# Shaping an antibody against a helical face of a Pseudomonas histidine kinase

A surface that mixes charged and oily side chains poses a chemical problem: a binder must cover the hydrocarbon without leaving buried charges unpartnered. The target here, a Pseudomonas histidine kinase or possibly one domain of it, presented such a surface, with helices carrying leucines, acids and arginines close together. All structures and binding effects described here are model predictions, not experimental findings.

Target sequence: MSRNNIQQLQGTEAWYSLLQDRAALLANPGAHHSVLITEARKLYSGNTIDRDELSDMLEQADGALSYAVEALLDGHESD

Starting antibody Fv: VH: QVKLVQSGAEVKKPGASVKVSCKASGYFFRSLLFAWVRQAPGQGLEWIGEILIYLGETNYAQKFQGRATMTADTSTSTVYMELSSLRSEDTAVYYCARVYSSIAYLGVWGQGTTVTVSS VL: DIQMTQSPSSLSASVGDRVTITCQASQDIDKNLNWYQQKPGKAPKLLIYYAELLQSGVPSRFSGSGSGTDYTFTISSLQPEDIATYYCQQSISDSYTFGGGTKVEIK

Modelled complex:
């Protein structure tokens, strides 16, 4: 495995760690979503990921936003 | 995923108002962003504005600022667009569409509502 | 506002022809550009987003490319069901704008 392959795996892995950071996501869903989008686009522009990976990552970021909004609003409604 | 069903055709006189509805079927309505786009007969597409449901935030094209009002009713999963002080040039098909927030594209469209403004 | 200049306004081509439509933005839009197909009497349908990503269910004969201010939409082999008007739309600003449209017909 070349050093470029190792670097690519680390960059994508860092992005999925951001996606899975539920504390940051719930603290500010809109801001965290914007970071996820920006970082995915950087990986694409840098050729770390291809078109299909970018598409999948953007869908996952939108799903994370939806989850966080519903979780926060349901918590407030129970108050 | 999300299906959008709009209210029926309207005929109005100049100076009146019209309120078009767009009912969304699907989960996560409160996290969604909706846009309104119109198309006059034989013309292209014109963006009117958008509404982000859970914040209630709206953003209108400058041309429609002060005349367009977008609202939502989460209990019925319905978004509304009201256009006041109607003129004949407001005659158009009005579309609602879901904006996918990650790239701001209009991925799901309603069937359109024809609004006719005539004397 | 970002102005979108779409060319040509109309075209005619034979079945099987390669069709190319262009959009030029008045400033750099960094691939924040989408392509829609609209058939008469129907709502627009998204084909391409982020300049080059194909929407699910869209045939592979449709493609997009470009960067900066210059973007291209291509139908590799025109089919009869591709008769429609095509629109580009920039999504980099909060005030989205559409190109003027390109009407595609079969000769």
């Amino acid at each position: 495995m070349s050093r470029n392959n190792i670097q690519q795996l680390q960059g994508t892995e860092a992005w999925y760690s951001l996606l899975q950071d539920r504390a940051a996501l719930l603290a500010n869903p809109g801001a965290h979503h914007s970071v996820l989008i920006t970082e995915a686009r950087k990986l694409y522009s840098g050729n770390t990921i291809d078109r299909d990976e970018l598409s999948d990552m953007l869908e996952q970021a939108d799903g994370a936003l939806s989850y966080a909004v519903e979780a926060l609003l349901d918590g407030h409604e129970s108050d | 995923q999300v299906k959008l069903v709009q209210s029926g055709a309207e005929v109005k006189k100049p100076g009146a108002s019209v309120k078009v509805s767009c009912k969304a079927s699907g989960y996560f309505f409160r996290s969604l962003l909706f846009a309104w786009v119109r198309q006059a007969p034989g013309q292209g597409l014109e963006w009117i504005g958008e509404i982000l449901i859970y914040l209630g935030e709206t953003n209108y094209a400058q041309k429609f600022q002060g005349r367009a009002t977008m609202t939502a009713d989460t209990s019925t999963s319905t978004v509304y667009m009201e256009l006041s002080s109607l003129r004949s040039e407001d005659t158009a098909v009005y579309y609602c569409a879901r904006v996918y927030s990650s790239i701001a594209y209009l991925g799901v469209w309603g069937q359109g509502t024809t609004v006719t403004v005539s004397s | 506002d970002i102005q979108m200049t779409q060319s040509p306004s109309s075209l005619s081509a034979s079945v099987g022809d390669r069709v190319t439509i262009t959009c030029q933005a008045s400033q750099d839009i960094d691939k924040n550009l989408n392509w829609y197909q609209q058939k008469p009497g129907k709502a627009p349908k998204l084909l391409i987003y982020y300049a080059e990503l194909l929407q699910s269910g869209v045939p592979s004969r449709f493609s997009g490319s470009g960067s900066g201010t210059d973007y291209t939409f291509t139908i590799s082999s025109l089919q009869p069901e591709d008769i429609a008007t095509y629109y580009c739309q920039q999504s980099i600003s909060d005030s989205y704008t559409f190109g003027g449209g390109t009407k595609v017909e079969i000769k």

Residues are numbered sequentially along each chain, without an antibody numbering scheme. Antibody residues are labelled heavy-chain or light-chain, and their contact partners belong to the target. Each round mutated the best design so far, called the template.

## Round 1

Heavy-chain Arg30→His was predicted to weaken binding greatly. In CDR-H1, the arginine had formed salt bridges with target Glu70 and Asp74 while lying against Leu73. Histidine is shorter and mostly neutral, so it probably could not serve this acidic patch, although the variant could not be placed reliably enough to confirm that.

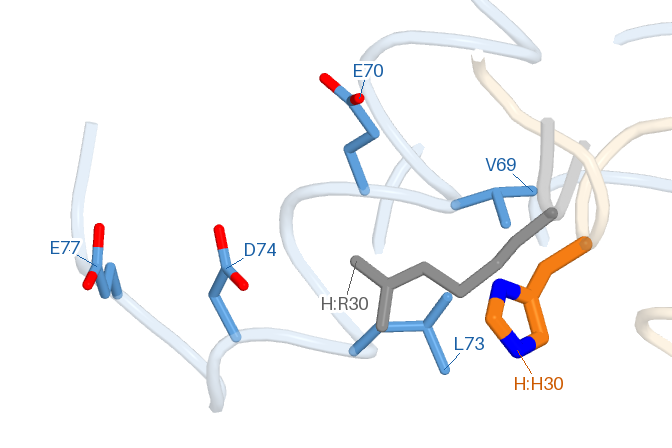
Heavy-chain Arg30→His near target Glu70, Leu73 and Asp74, with the old side chain gray, the new one orange and target residues blue. These views use one predicted model apiece and draw its polar contacts as dashes; the text counts only contacts that most of the models share.

## Round 2

Computationally, the binder carrying heavy-chain Arg30→Thr/Tyr54→Trp and light-chain Tyr49→Trp bound far less favorably than the template. These mutations removed the arginine's charge, enlarged the CDR-H2 ring resting on target Val69, and took away a framework hydroxyl that had hydrogen-bonded to Ser55. No dependable complex emerged, and any of them could have been responsible.

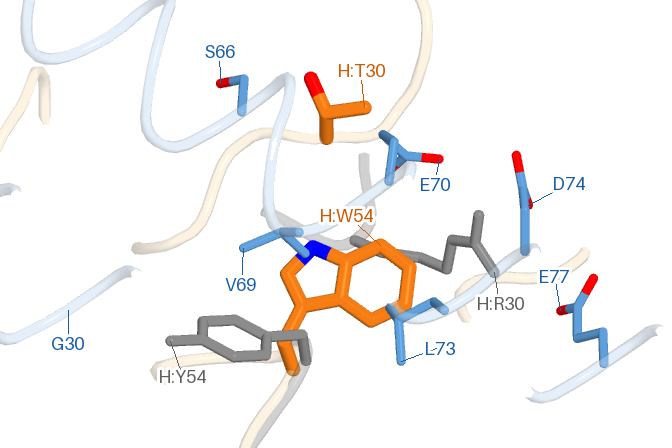
Heavy-chain Arg30→Thr/Tyr54→Trp laid onto the template's pose, near target Val69, Glu70, Leu73 and Asp74.

## Round 3

Incorporating heavy-chain Ser102→Trp was expected to reduce affinity sharply. This CDR-H3 serine had nestled against target Ile37 and Leu58, hydrogen-bonding to Asp62 through its side chain and to Arg41 and Asp62 through its backbone. The variant's placement was uncertain, but a bulky indole seems unlikely to fit a spot where the backbone approaches so closely.

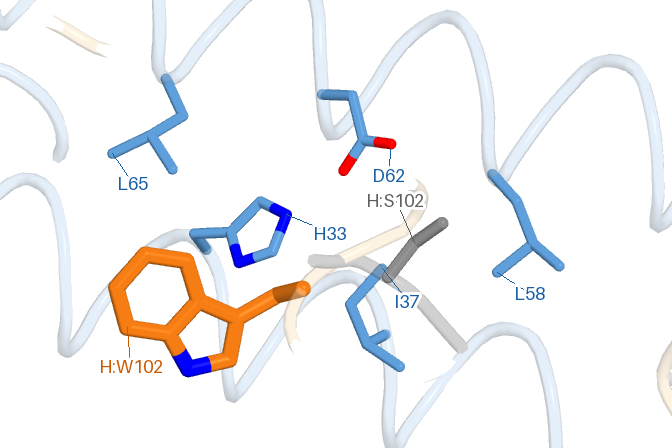
Heavy-chain Ser102→Trp laid onto the template's pose, among target Ile37, Leu58 and Asp62.

## Round 4

Judged against the template, light-chain Leu53→Tyr conferred greatly diminished predicted binding. The CDR-L2 leucine had rested against target Arg51 and Leu54. A longer, rigid ring may have fitted that surface poorly, though there was no trustworthy structure in which to check.

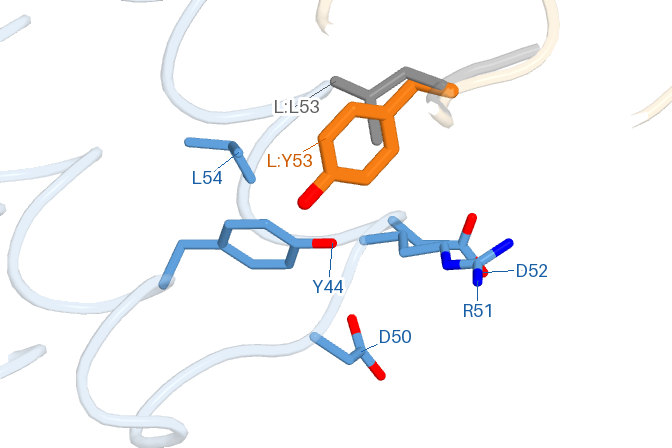
Light-chain Leu53→Tyr laid onto the template's pose, beside target Tyr44, Arg51 and Leu54.

## Round 5

Binding was modelled for heavy-chain Phe28→Ser, which hurt it badly. The CDR-H1 phenylalanine had covered target Ser66 and Glu70, and serine offers much less surface. Lost coverage might have mattered in this template, but the variant's pose was too uncertain to establish a cause.

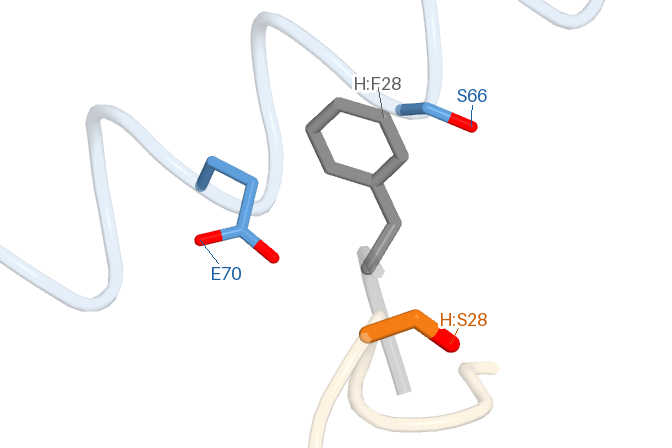
Heavy-chain Phe28→Ser beside target Ser66 and Glu70.

## Round 6

The heavy-chain Tyr54→Trp/Ile103→Thr variant showed greatly reduced predicted binding. Tyr54 had leaned on target Val69, and Ile103, in CDR-H3, on Leu58. One side chain grew while the other became smaller and more polar. Their effects could not be separated in this round, which yielded no reliable complex.

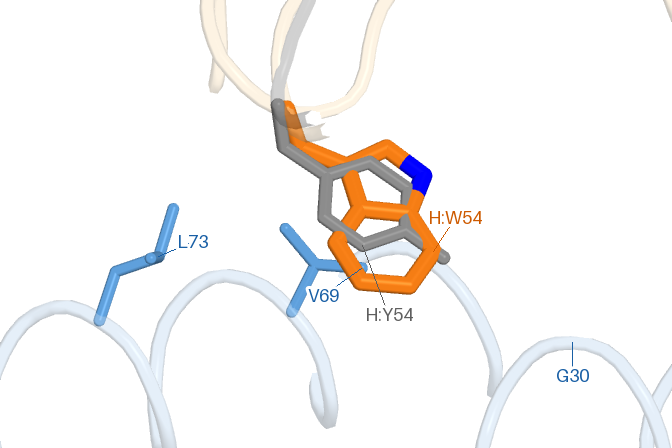
Heavy-chain Tyr54→Trp laid onto the template's pose, near target Gly30, Val69 and Leu73.

## Round 7

Heavy-chain Phe28→Ile with light-chain Leu53→Tyr was predicted to weaken binding severely. The first mutation replaced the ring over target Ser66 and Glu70, and the second altered the contact with Arg51 and Leu54. The binding geometry was unresolved. Since the tyrosine had already been damaging alone, little could be learned about the isoleucine.

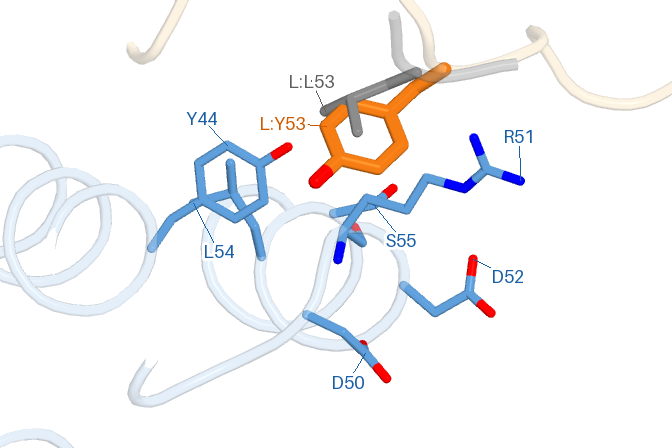
Light-chain Leu53→Tyr near target Tyr44, Arg51, Leu54 and Ser55.

## Round 8

Computationally, the binder carrying heavy-chain Ile103→Thr bound more favorably than the template, and it became the new template. Isoleucine had sat against target Leu58, whereas threonine only grazed Leu58 and Arg41. The gain therefore came with less direct contact. Perhaps a smaller, polar side chain was easier to accommodate near the arginine. The result also pointed to the tryptophan as the likelier liability in round 6.

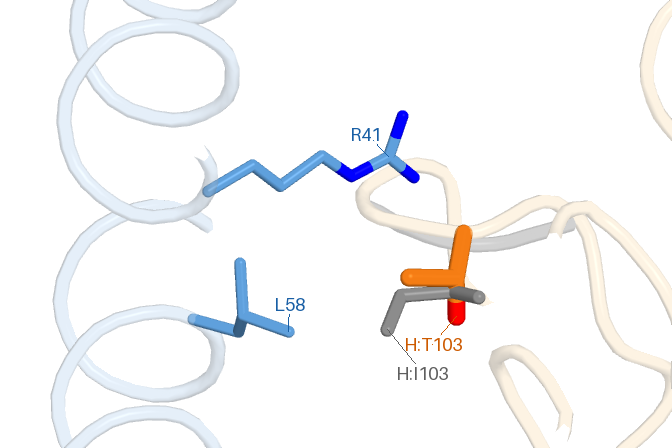
Heavy-chain Ile103→Thr beside target Arg41 and Leu58.

## Round 9

Incorporating heavy-chain Gly56→Asn/Ser101→His was expected to boost affinity, and both mutations were carried forward. Ser101 had hydrogen-bonded to target Asp62 in the starting design, but in this template it merely brushed His33, Asp62 and Leu65. Histidine settled against Leu65, plausibly using its flat ring to cover exposed hydrocarbon. Position 56, in CDR-H2, made no lasting contact before or after. The histidine offered the visible explanation, but neither mutation was tested alone.

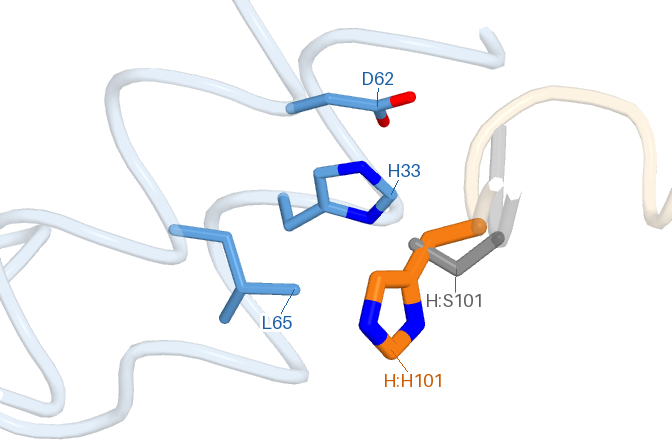
Heavy-chain Ser101→His near target His33, Asp62 and Leu65.

## Round 10

Judged against the template, heavy-chain Ser31→Thr/Tyr54→Val with light-chain Tyr49→Phe conferred much poorer predicted binding. Ser31, in CDR-H1, had hydrogen-bonded to target Ser66 and fitted against Val69, where an added methyl might crowd it. Valine shortened the reach of position 54 toward Val69, and phenylalanine lacked the hydroxyl for Ser55. With no credible pose, these remained untested possibilities.

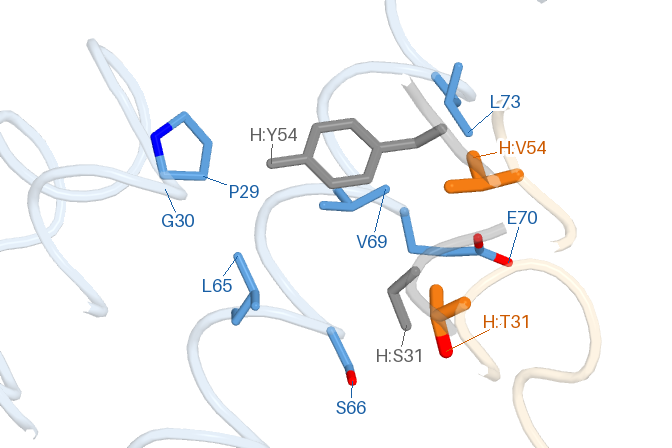
Heavy-chain Ser31→Thr/Tyr54→Val near target Ser66, Val69 and Leu73.

## Round 11

Binding was modelled for heavy-chain Arg30→Lys/Ser102→Gly with light-chain Tyr49→Phe, which hurt it substantially. Arg30 had formed salt bridges with target Glu70, Asp74 and, in this template, Glu77, whereas lysine retained only the contact with Leu73. Gly102 skimmed His33, Arg41 and Asp62 without the serine's hydrogen bonds, and Phe49 hardly reached Ser55. Heavy-chain His101 also lost its hold on Leu65.

The losses could not be apportioned. They did suggest that positive charge alone was insufficient at position 30, where arginine's broad guanidinium group can span neighboring carboxylates.

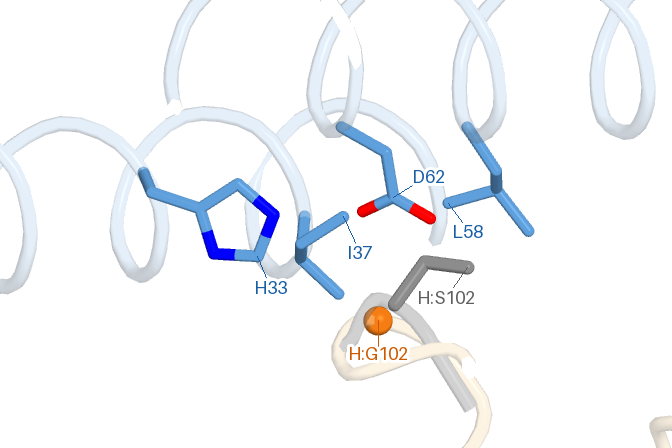
Heavy-chain Ser102→Gly among target His33, Ile37, Leu58 and Asp62.

## Round 12

The variant with heavy-chain Ser31→Asn and light-chain Tyr50→Val/Leu53→Arg showed far lower predicted binding. Asparagine enlarged the hydrogen-bonding partner of target Ser66. In CDR-L2, valine removed a ring that had lain against Arg41 and Leu54, while the new arginine put positive charge where leucine had met Arg51. Crowding, lost coverage and repulsion were all plausible, but the complex remained too uncertain to distinguish them.

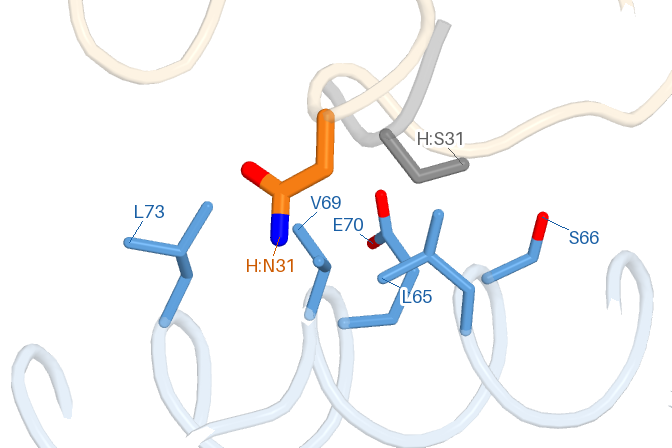
Heavy-chain Ser31→Asn laid onto the template's pose, near target Leu65, Ser66 and Val69.

## Round 13

Heavy-chain Phe28→Tyr/Thr103→Ile was predicted to weaken binding. Tyrosine kept the contact with target Glu70 but not with Ser66. The restored isoleucine regained Leu58, while neighboring heavy-chain Ser102 lost its backbone hydrogen bond to Arg41. This agreed with round 8 and hinted that threonine helped the loop sit well, although the tyrosine could also have contributed to the decline.

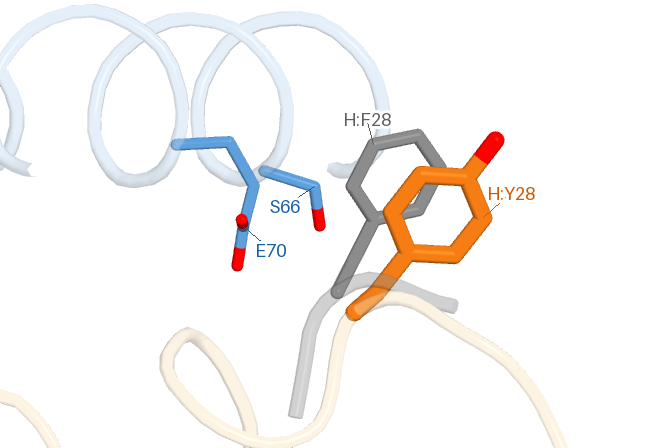
Heavy-chain Phe28→Tyr beside target Ser66 and Glu70.

## Round 14

Computationally, the binder carrying heavy-chain Phe28→Ser bound comparably to the template, which was kept. Serine still touched target Glu70 but gave up Ser66. The same mutation had been very costly in round 5, so the ring's value apparently depended on the rest of the antibody. The mutations adopted since then may have made it dispensable, though the contacts did not show how.

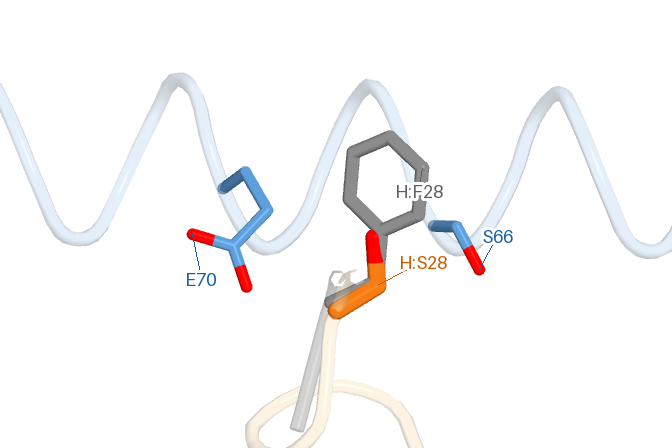
Heavy-chain Phe28→Ser next to target Ser66 and Glu70.

## Round 15

Incorporating heavy-chain His101→Val/Thr103→Leu with light-chain Glu52→Ser was expected to reduce affinity steeply. The heavy-chain mutations replaced the ring on target Leu65 and returned a larger hydrophobe beside Arg41 and Leu58. Glu52, in CDR-L2, had lain against Tyr44 and hydrogen-bonded to it, with a backbone bond to Arg51 as well. Serine might have been too short to reach Tyr44, but no reliable structure was available to assign blame.

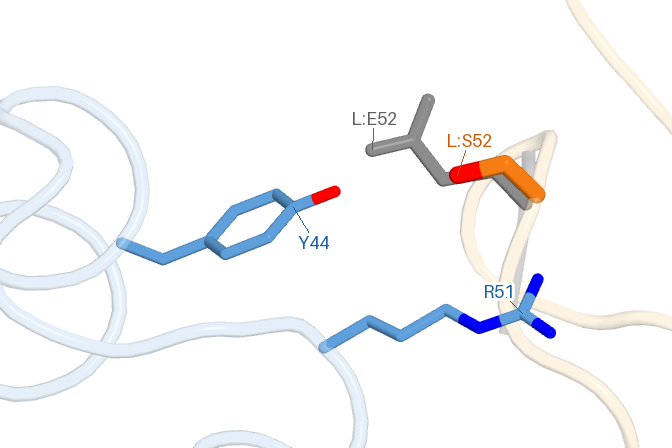
Light-chain Glu52→Ser beside target Tyr44 and Arg51.

## Round 16

Judged against the template, heavy-chain Tyr100→Met/Tyr105→Ala with light-chain Ile92→Asp conferred improved predicted binding, and all three mutations entered the template. Position 100 only glanced off target Asp62, whether tyrosine or methionine. Heavy-chain position 105 in CDR-H3 and light-chain position 92 in CDR-L3 had no persistent target contact in either form. The contacts thus left the gain unexplained, although an indirect effect on loop shape was conceivable.

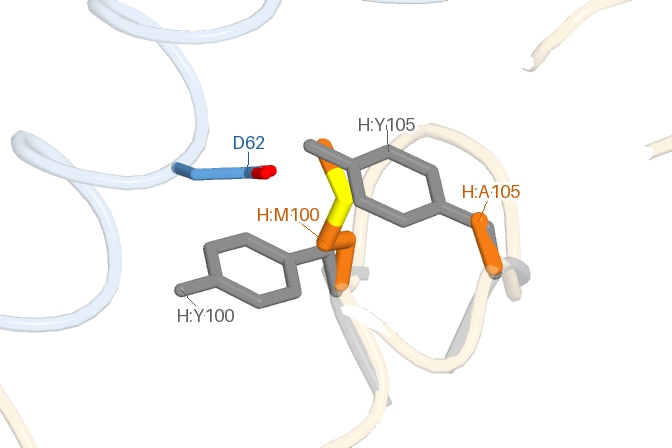
Heavy-chain Tyr100→Met/Tyr105→Ala, with target Asp62.

## Round 17

Binding was modelled for heavy-chain Ser31→Tyr with light-chain Leu53→Phe, which hurt it greatly. Tyr31 traded the serine's hydrogen bond to target Ser66 for one to the backbone of Asp62, and lay against Leu65 and Ser66 instead of Ser66 and Val69. Phe53 kept Arg51 and Leu54 and added Tyr44. Meanwhile, heavy-chain Arg30 lost its salt bridges to Glu70 and Asp74. The larger rings may have shifted the antibody, gaining local contacts at the expense of more valuable ones.

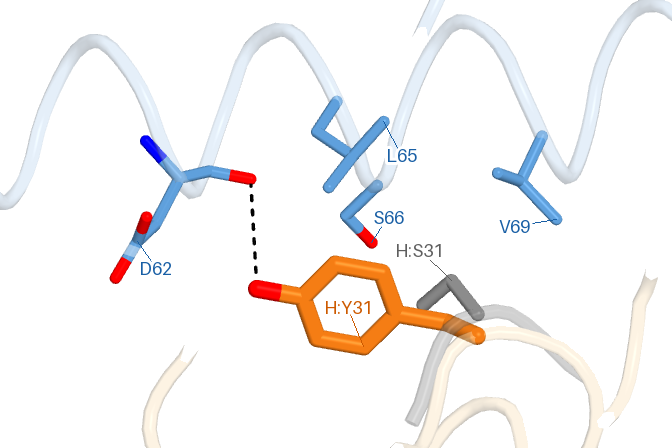
Heavy-chain Ser31→Tyr near target Asp62, Leu65, Ser66 and Val69.

## Round 18

The heavy-chain Tyr54→Trp/Ser102→Val variant showed greatly reduced predicted binding and could not be positioned with confidence. Tryptophan again enlarged the ring over target Val69. Valine might seem suited to Ile37 and Leu58, but it is branched and lacks the hydroxyl that had bonded to Asp62. Either mutation could have caused the loss.

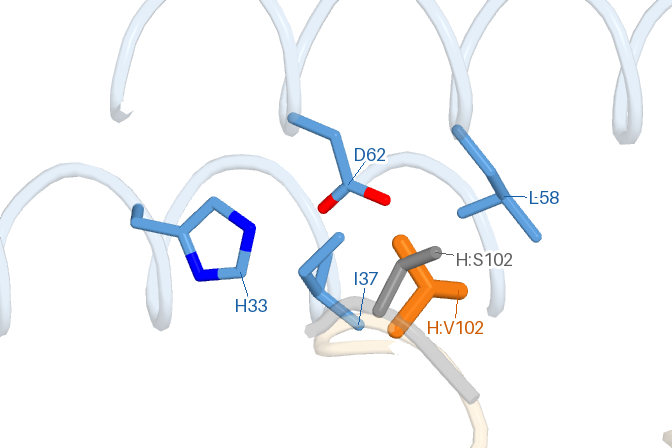
Heavy-chain Ser102→Val laid onto the template's pose, among target Ile37, Leu58 and Asp62.

## What the predictions favor at this site

The best design came from round 16. It carried heavy-chain Gly56→Asn/Tyr100→Met/Ser101→His/Ile103→Thr/Tyr105→Ala and light-chain Ile92→Asp, had a confidently modelled interface, and was predicted to bind far better than the starting antibody.

Final antibody Fv: VH: QVKLVQSGAEVKKPGASVKVSCKASGYFFRSLLFAWVRQAPGQGLEWIGEILIYLNETNYAQKFQGRATMTADTSTSTVYMELSSLRSEDTAVYYCARVMHSTAALGVWGQGTTVTVSS VL: DIQMTQSPSSLSASVGDRVTITCQASQDIDKNLNWYQQKPGKAPKLLIYYAELLQSGVPSRFSGSGSGTDYTFTISSLQPEDIATYYCQQSDSDSYTFGGGTKVEIK

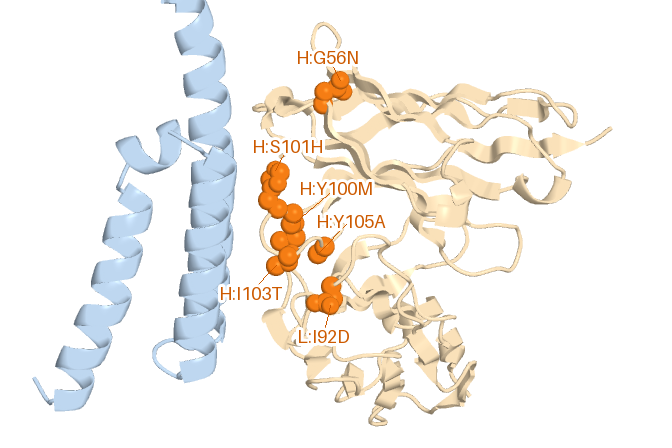
The final complex, with the target pale blue, the antibody pale orange and the side chains that differ from the start as orange spheres.

On the heavy chain, the predictions favor arginine at position 30 for target Glu70 and Asp74, and small hydroxyl-bearing serines at 31 and 102 for Ser66 and Asp62. They also favor threonine over isoleucine at 103. His101 over Leu65 and Tyr54 over Val69 are worth keeping, though neither was varied alone. Phe28 became negotiable in a later template.

On the light chain, the favored design has hydrogen-bonding side chains at Asn32, Tyr49 and Glu52, facing target Arg41, Ser55 and Tyr44 respectively. Tyr50 and Leu53 cover Leu54 and the neighboring arginines. Among these positions, only 53 was tested alone, where leucine outperformed tyrosine.

The predictions argue against replacing heavy-chain Arg30 or Ser102, and against adding bulk at heavy-chain 31 and 54 or light-chain 53, with the caution that much of this evidence came from combined mutations. They favor side chains that cover the target's hydrocarbon only as far as its salt bridges and hydrogen bonds with the antibody stay intact.